# Nanobody edits against the FAD-binding domain of an Arabidopsis oxidase

The target is the FAD-binding FR-type domain of probable respiratory burst oxidase homolog protein I from *Arabidopsis thaliana*.

Target sequence: SRLYTVEICKVVIYPGNVVVLRMSKPTSFDYKSGQYVFVQCPSVSKFEWHPFSITSSPGDDYLSIHIRQRGDWTEGIKKAFSVVCHAPEAGKSGLLRADVPNQRSFPELLIDGPYGAPAQD

Starting nanobody, numbered sequentially along the chain: QVQLQESGGGLVQPGGSLRLSCAASGFYFSSYEMSWVRQAPGEGREWVSTIEPNPGQTYYADSVKGRFTIARDNVKNTLYLLMDSLKSDDTAVYYCAREKEGPTVQYYWGQGTQVTVSS

This is the structural model for those sequences.
């Protein structure tokens, strides 16, 4: 397992307080289905690391994780990424998105991994 | 290139059910999240539901949660929206949508299919 700084490619914040982050996959990063990573977001906390399952497929050219808001750190994540998101359509949906490099800068993320046993085939 | 073709709309009474379909081509369907978005007369487009690629996590707008079910068939490259307990407020043109890559949040859209809920 190794420490990586990743670039965020896409953010979606769904109603129900789920933040989905898609990030560039480091060239040397190999993982199997069912593995997880520890995530740090320095603008939220320079010390805390929290584990999240990798929700992309190993063959994808990106990594994704899903962060459900459950406590202070994940609330901080939601707030930090909400600042750079927009509602794609007006209405009552509550969906927020960002997937642009020339919008405001995304918060930095560090990942450490992969960890865990592979999922059973 | 990317093509999305919706079908299955129609006129239905309140409390009725419909199944919408969207045939997709021109991209690796199984690799993309897919969405339904609707537009009522005189209003902006409203996100309805999204289904992620495998394993297929689903998300719904509060206005449709519990009544609508999004599904996908990656073998047939087809997206579905199963609509139950339809209300007059569900009257809209329903679009199948896939996000475009790029600096702004835009979508590829189908032509839409009209759903009308009226007694």
């Amino acid at each position: 397992s190794r420490l990586y700084t990743v670039e965020i490619c896409k953010v979606v914040i769904y109603p129900g307080n789920v933040v989905v982050l898609r990030m560039s996959k480091p060239t040397s990063f190999d993982y199997k289905s069912g593995q997880y990573v520890f995530v740090q977001c320095p603008s939220v906390s320079k010390f805390e690391w929290h584990p999240f399952s990798i929700t992309s497929s190993p063959g994808d050219d990106y990594l994704s994780i899903h962060i459900r808001q459950r406590g202070d750190w994940t609330e901080g994540i939601k707030k930090a990424f909400s600042v750079v998101c927009h509602a794609p359509e007006a209405g009552k949906s509550g969906l927020l998105r960002a997937d642009v490099p020339n919008q405001r800068s995304f918060p930095e993320l560090l990942i450490d991994g992969p960890y865990g046993a592979p999922a059973q085939d | 290139q990317v093509q999305l073709q919706e079908s299955g709309g129609g006129l239905v009474q309140p409390g009725g059910s419909l199944r919408l379909s969207c045939a997709a081509s021109g991209f690796y369907f199984s690799s993309y999240e897919m969405s339904w978005v609707r537009q009522a007369p005189g209003e902006g487009r409203e996100w309805v539901s999204t289904i992620e690629p495998n394993p297929g996590q689903t998300y719904y707008a509060d206005s449709v949660k519990g009544r609508f079910t999004i599904a996908r068939d990656n073998v047939k490259n087809t997206l579905y929206l199963l609509m139950d307990s339809l209300k007059s407020d569900d009257t809209a043109v329903y679009y199948c949508a896939r996000e475009k890559e790029g600096p702004t949040v835009q979508y590829y859209w189908g032509q839409g299919t009209q759903v009308t809920v009226s007694s």

All structures and binding effects described here are computed predictions, not measurements.

## 1. Glu52Tyr, Thr104Ser, Tyr107Glu

Does this mutant bind better or worse than the starting design?

Prediction: Better; modelled binding improves. In CDR2, Glu52 hydrogen-bonds to target His66. Tyr52 instead lies against target Tyr14, Val20 and His66 and hydrogen-bonds to Tyr14, suggesting that a ring suits this partly aromatic patch. Neither new CDR3 residue holds a lasting contact. The pose also shifts, with binder Glu33 trading target Arg97 for Arg22, so no single edit earns the credit. All three carry forward.

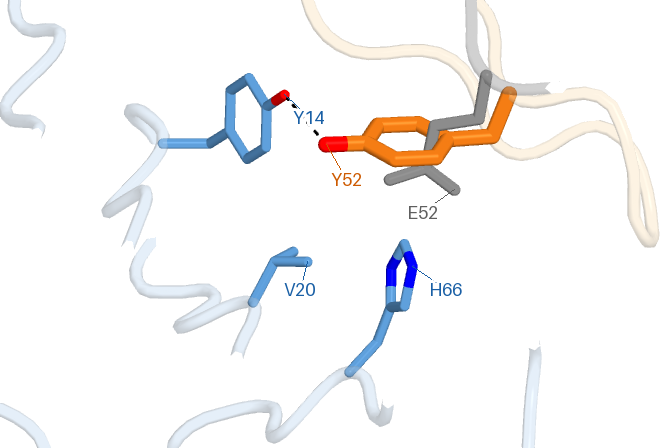
Glu52Tyr, with the old side chain gray, the new one orange, and target Tyr14, Val20 and His66 blue. These views use one predicted model apiece and draw its polar contacts as dashes; only those that persist from model to model count as bonds in the text.

## 2. Tyr52Phe, Tyr59Arg, Pro103Tyr

What are these edits likely to do to binding?

Prediction: Likely diminish it greatly, so they are dropped. Binder Tyr59, in CDR2, rests on target Tyr14, Val18 and His66, while Pro103, in CDR3, meets target Val100. Arginine may fit poorly where a ring sat, and Phe52 lacks the hydroxyl that bonds to target Tyr14. The mutant has no reliable pose to test these explanations.

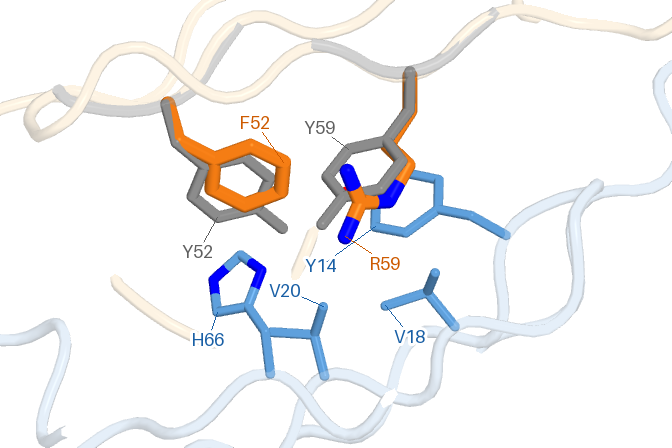
Tyr59Arg and Tyr52Phe overlaid on the earlier pose, with target Tyr14, Val18, Val20 and His66.

## 3. Glu33Lys, Tyr52Phe, Glu107Ser

Is this mutant a tighter or looser binder than the best design so far?

Prediction: Much looser in the model, and it is set aside. Binder Glu33, in CDR1, forms salt bridges with target Lys10 and Arg22, both of which would probably repel a lysine. The mutant cannot be placed with confidence, and the edits at 52 and 107 may also contribute.

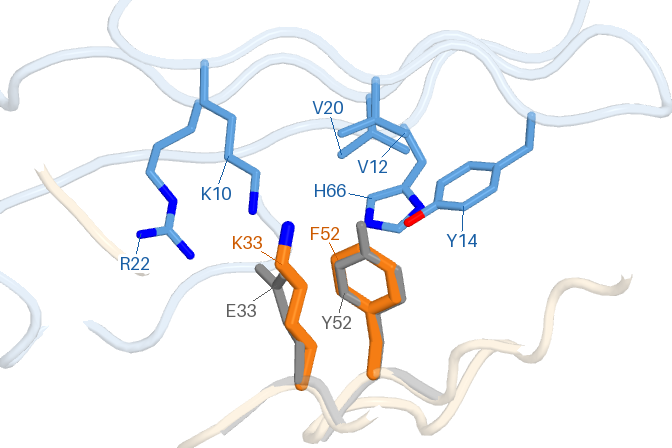
Tyr52Phe and Glu33Lys overlaid on the earlier pose, with target Lys10, Tyr14, Arg22 and His66.

## 4. Tyr52Leu, Lys100Glu, Glu101Trp

If you order this mutant, should you expect better or worse binding?

Prediction: Far worse; computed binding drops, and the edits are not kept. Leucine removes the ring facing target Tyr14. In CDR3, Lys100 bonds to target Lys10 through its backbone and Glu101 only grazes target Arg22, so reversed charge and added bulk might act by disturbing the loop. No dependable pose emerges.

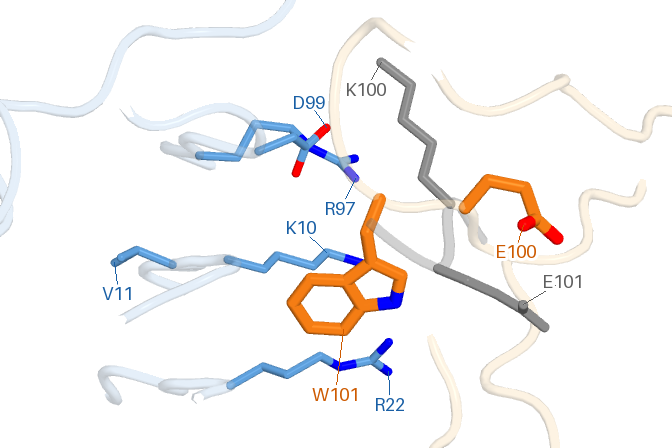
Glu101Trp and Lys100Glu overlaid on the earlier pose, with target Lys10, Arg22, Arg97 and Asp99.

## 5. Tyr52Glu, Tyr59Ser

How is this pair likely to affect binding?

Prediction: Likely weaken it severely, so both tyrosines stay. Their rings normally cover target Tyr14, Val18, Val20 and His66. A charged glutamate and a small serine probably cannot replace that broad packing surface, although the mutant's placement is uncertain.

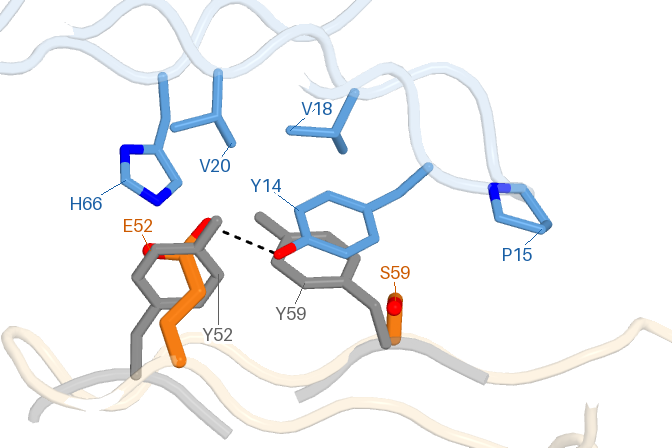
Tyr52Glu and Tyr59Ser with target Tyr14, Pro15, Val18, Val20 and His66.

## 6. Tyr59Ala, Gly102Leu, Ser104Ile

Does this mutant hold the target more tightly or more loosely?

Prediction: Far more loosely, as computed, and it is discarded. Alanine removes both the packing of binder Tyr59 and its hydrogen bond to target His66. Binder Gly102 only brushes target Asp99 and Ser104 has no stable partner, but larger side chains could strain CDR3. The pose is too uncertain to distinguish these effects.

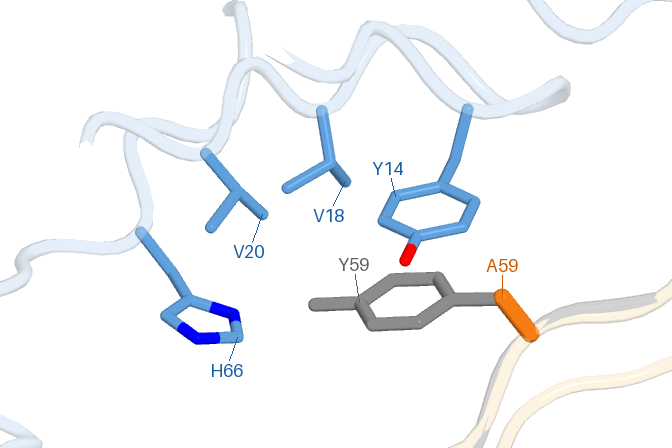
Tyr59Ala overlaid on the earlier pose, with target Tyr14, Val18, Val20 and His66.

## 7. Thr50Lys, Tyr59Ile, Pro103Gly

Would this mutant bind better or worse than the best design so far?

Prediction: Much worse; expected binding falls, and nothing carries forward. Binder Thr50 lightly touches target Tyr14, where a long, charged lysine may not fit. Ile59 is hydrophobic but has neither ring nor hydroxyl, and Gly103 gives up the proline that meets target Val100. No trustworthy pose confirms any of these causes.

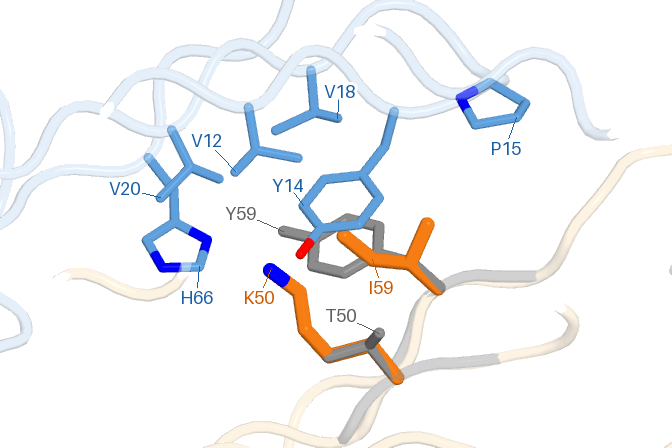
Tyr59Ile and Thr50Lys overlaid on the earlier pose, with target Val12, Tyr14, Val18 and His66.

## 8. Thr50Ser, Tyr52Asp, Asn54Asp

What should these CDR2 edits do to binding?

Prediction: Likely reduce it sharply, so they are left behind. Aspartate seems too short and polar to replace binder Tyr52 against target Tyr14, Val20 and His66. Beforehand, binder Thr50 just reaches target Tyr14, and Asn54 skims the target's Thr55 to Ser57 loop. The new contacts remain unresolved.

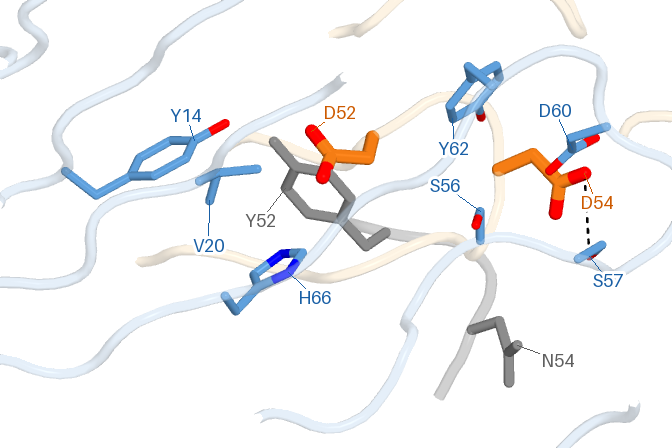
Tyr52Asp and Asn54Asp with target Tyr14, Val20, Ser56, Ser57 and His66.

## 9. Tyr52Leu, Glu99Asp, Glu107Gln

Relative to the best design so far, is binding tighter or looser?

Prediction: Looser in the model, and the mutant is not kept. Leu52 only grazes target His66, losing the tyrosine's packing. In CDR3, Asp99 keeps the charge of Glu99 but loses its salt bridges to target Lys10 and Arg97, perhaps because it is shorter. Position 107 still has no steady partner. The pose shifts, and binder Glu33 and Lys100 also release target Lys10.

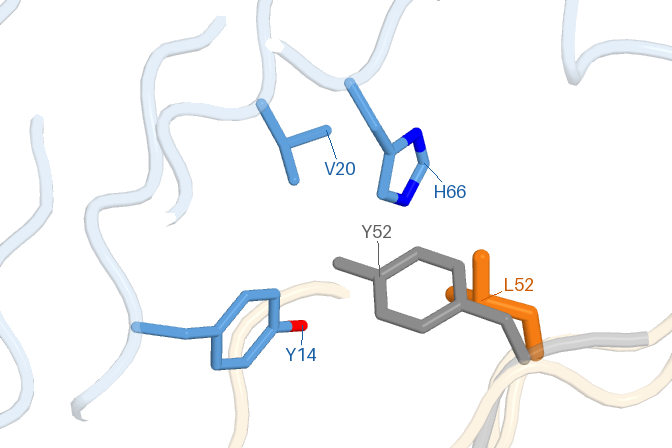
Tyr52Leu with target Tyr14, Val20 and His66.

## 10. Tyr52Phe, Asn54His, Glu99Phe

Would ordering this mutant get you a better or worse binder?

Prediction: Far worse; calculated binding drops, and the edits are rejected. Phenylalanine cannot replace the salt bridges from binder Glu99 to target Lys10 and Arg97, a plausible cost. Position 52 also loses its hydroxyl, and His54 adds bulk near target Ser56. With no settled pose, the blame cannot be divided.

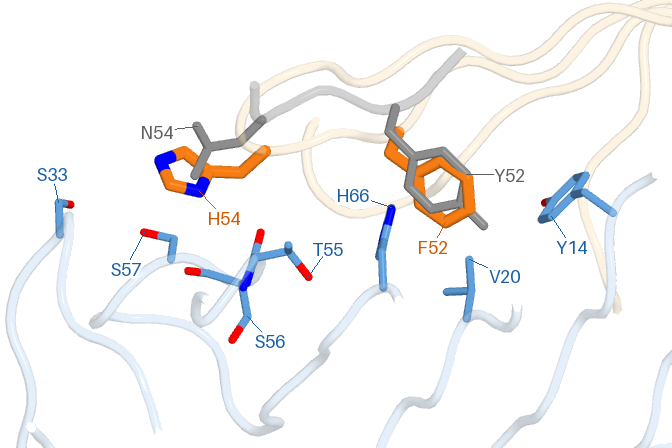
Tyr52Phe and Asn54His with target Tyr14, Val20, Thr55, Ser56, Ser57 and His66.

## 11. Asn54Gly, Lys100Pro

What is the likely effect on binding?

Prediction: Likely a decrease, so neither edit stays. Gly54 loses a faint contact with the target's Thr55 to Ser57 loop. Pro100 retains the backbone hydrogen bond to target Lys10 and adds packing against target Arg97. These contacts do not readily explain the decline.

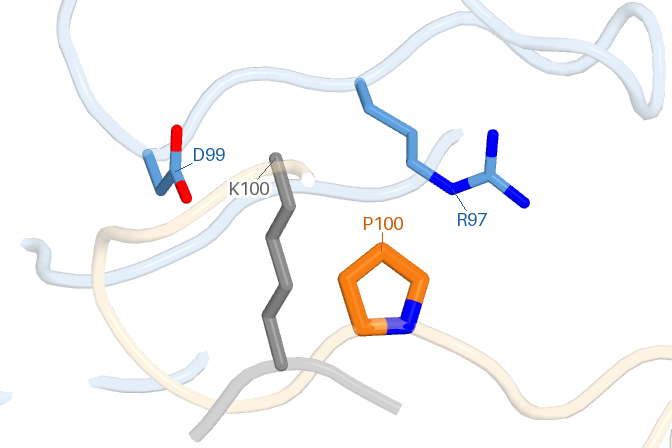
Lys100Pro with target Arg97 and Asp99.

## 12. Glu33Trp, Tyr52Gln, Glu99Asp

Is this a tighter or looser binder?

Prediction: Much looser by calculation, and it is dropped. Trp33 cannot form salt bridges with target Lys10 and Arg22, Gln52 offers target Tyr14 no ring, and binder Asp99 shortens the acid reaching target Lys10 and Arg97. Charge pairing and packing probably suffer together, though the model finds no convincing arrangement.

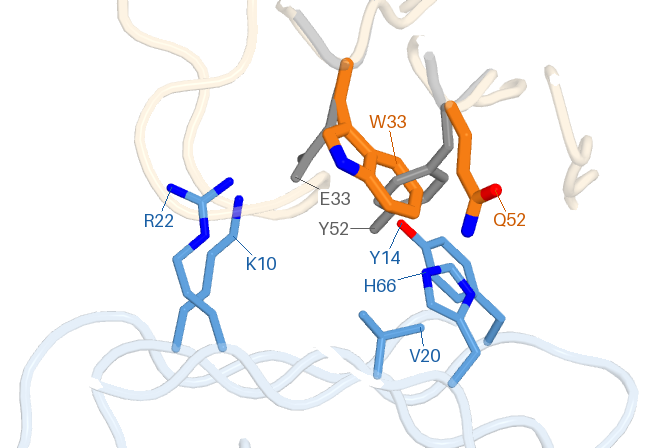
Tyr52Gln and Glu33Trp overlaid on the earlier pose, with target Lys10, Tyr14, Arg22 and His66.

## 13. Thr50Trp, Glu101Val

Is a nanobody carrying this pair a better or worse binder than the best design so far?

Prediction: Far worse; modelled binding falls, and both edits are discarded. Binder Thr50 and Glu101 make only glancing contact with target Tyr14 and Arg22, respectively, so lost contacts explain little. Tryptophan may crowd the interface, and valine removes an acid near a basic patch, but there is no reliable pose to check.

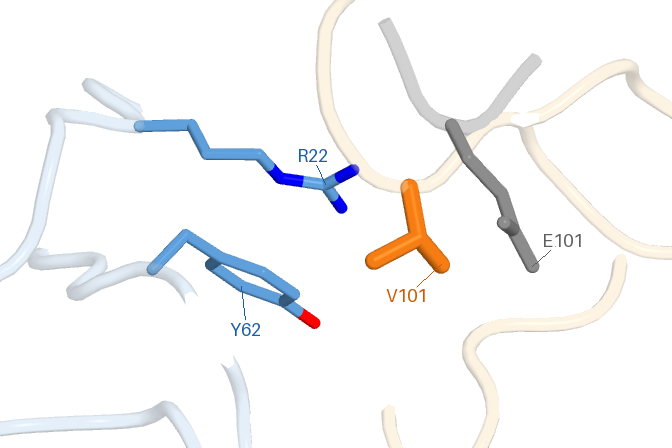
Glu101Val with target Arg22 and Tyr62.

## 14. Tyr52Phe, Pro55Thr, Val105Phe

What are these edits likely to do to binding?

Prediction: Likely enhance it, and all three carry forward. Phe52 loses the hydrogen bond but still sits against target Tyr14, Val20 and His66, suggesting that the hydroxyl is dispensable here. Two previously unengaged positions now make contact: binder Thr55 with target Thr55, and binder Phe105 with target Val100. New salt bridges join binder Glu43, Glu99 and Glu107 to target Lys92, Arg22 and Arg97, respectively. The gain may reflect both packing and charge pairing, and belongs to the combination.

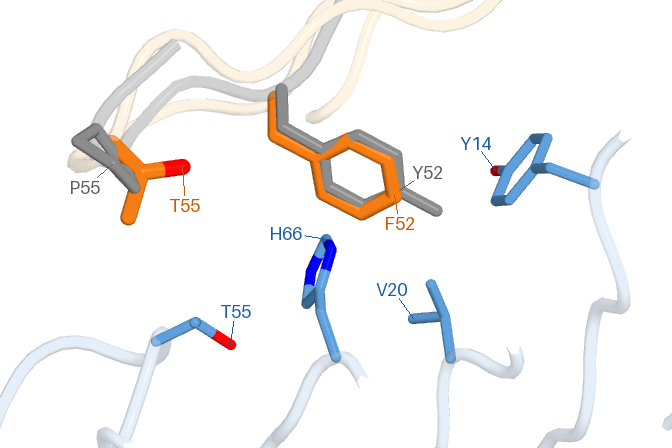
Tyr52Phe and Pro55Thr with target Tyr14, Val20, Thr55 and His66.

## 15. Thr50Tyr, Gln57Leu

Compared with the best design so far, is this mutant tighter or looser?

Prediction: Much looser, as modelled, and it is set aside. In CDR2, Tyr50 now presses against target Tyr14, and Leu57 meets target His66 as glutamine did, so local contacts do not explain the drop. Elsewhere, binder Pro103 gains a backbone hydrogen bond to target Arg97, but binder Glu99 and Glu107 lose their bridges to target Arg22 and Arg97, which may matter more.

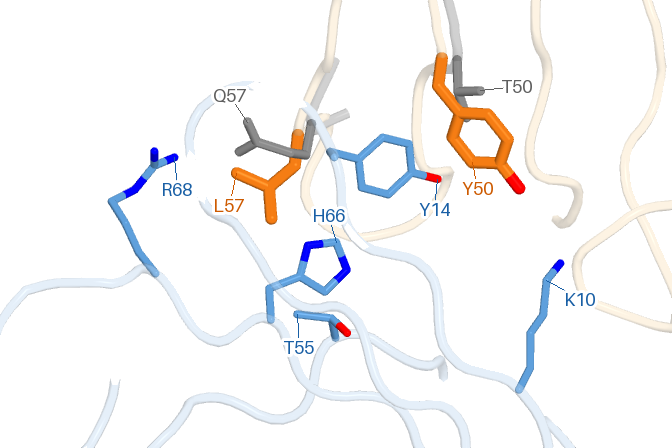
Gln57Leu and Thr50Tyr with target Lys10, Tyr14, Thr55, His66 and Arg68.

## 16. Gln57Asn, Tyr59Trp

If you order this mutant, will it bind better or worse?

Prediction: Far worse; expected binding drops, and neither edit is kept. Both original residues lean on target His66. Asparagine has less reach, while tryptophan is larger than tyrosine and lacks its hydroxyl. Aromatic character alone may not suffice at 59, though the edits are not separated and the pose is uncertain.

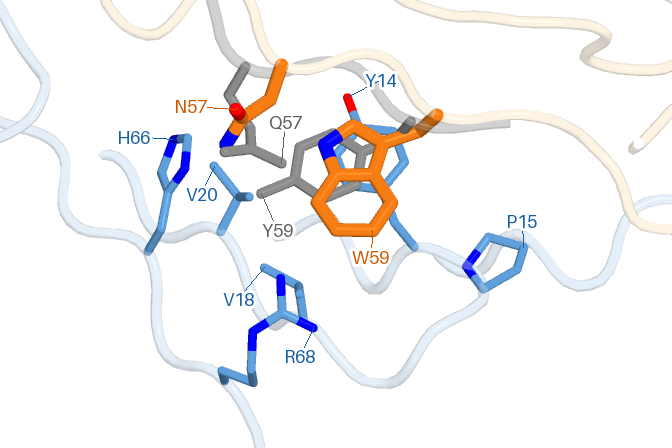
Tyr59Trp and Gln57Asn with target Tyr14, Val18, His66 and Arg68.

## 17. Phe52Tyr, Glu101Gly

How is this pair likely to change binding?

Prediction: Likely strengthen it, and both edits are kept. Tyr52 regains its hydrogen bond to target Tyr14 and lies against Tyr14 and His66, though no longer Val20. Binder Glu101 has no lasting contact, whereas Gly101 brushes target Lys10 and may let CDR3 settle more easily. Either edit could contribute.

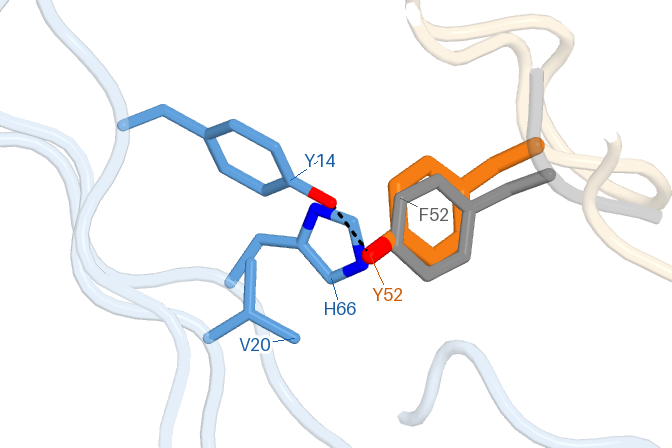
Phe52Tyr with target Tyr14, Val20 and His66.

## What this target wants from a binder

Mutant 17 is the best overall, predicted to bind far better than the start. It carries Glu52Tyr, Pro55Thr, Glu101Gly, Thr104Ser, Val105Phe and Tyr107Glu.

Final sequence: QVQLQESGGGLVQPGGSLRLSCAASGFYFSSYEMSWVRQAPGEGREWVSTIYPNTGQTYYADSVKGRFTIARDNVKNTLYLLMDSLKSDDTAVYYCAREKGGPSFQEYWGQGTQVTVSS

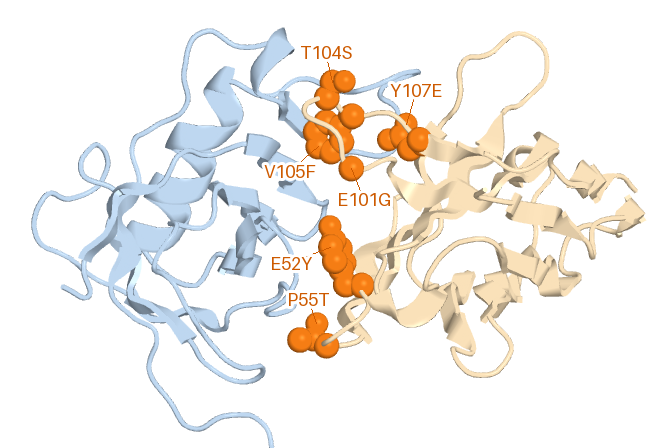
The final complex, with the target pale blue, the binder pale orange, and side chains that differ from the start as orange spheres.

The predictions favor aromatic side chains around target Tyr14 and His66: tyrosine or phenylalanine at binder position 52 and tyrosine at 59, alongside framework Trp47. In the final model, binder Phe105 adds packing against target Lys10, Val12 and Arg97 through Asp99.

They also favor glutamates facing the target's basic residues. Binder Glu33 pairs with target Arg22, Glu99 with target Lys10 and Arg22, Glu107 with target Arg97, and Glu43 with target Lys92.

They disfavor mutants that remove the ring at 52, replace Tyr59, Glu33 or Glu99, or put a large side chain at 50. Because every mutant combines edits, these preferences are inferred from recurring patterns.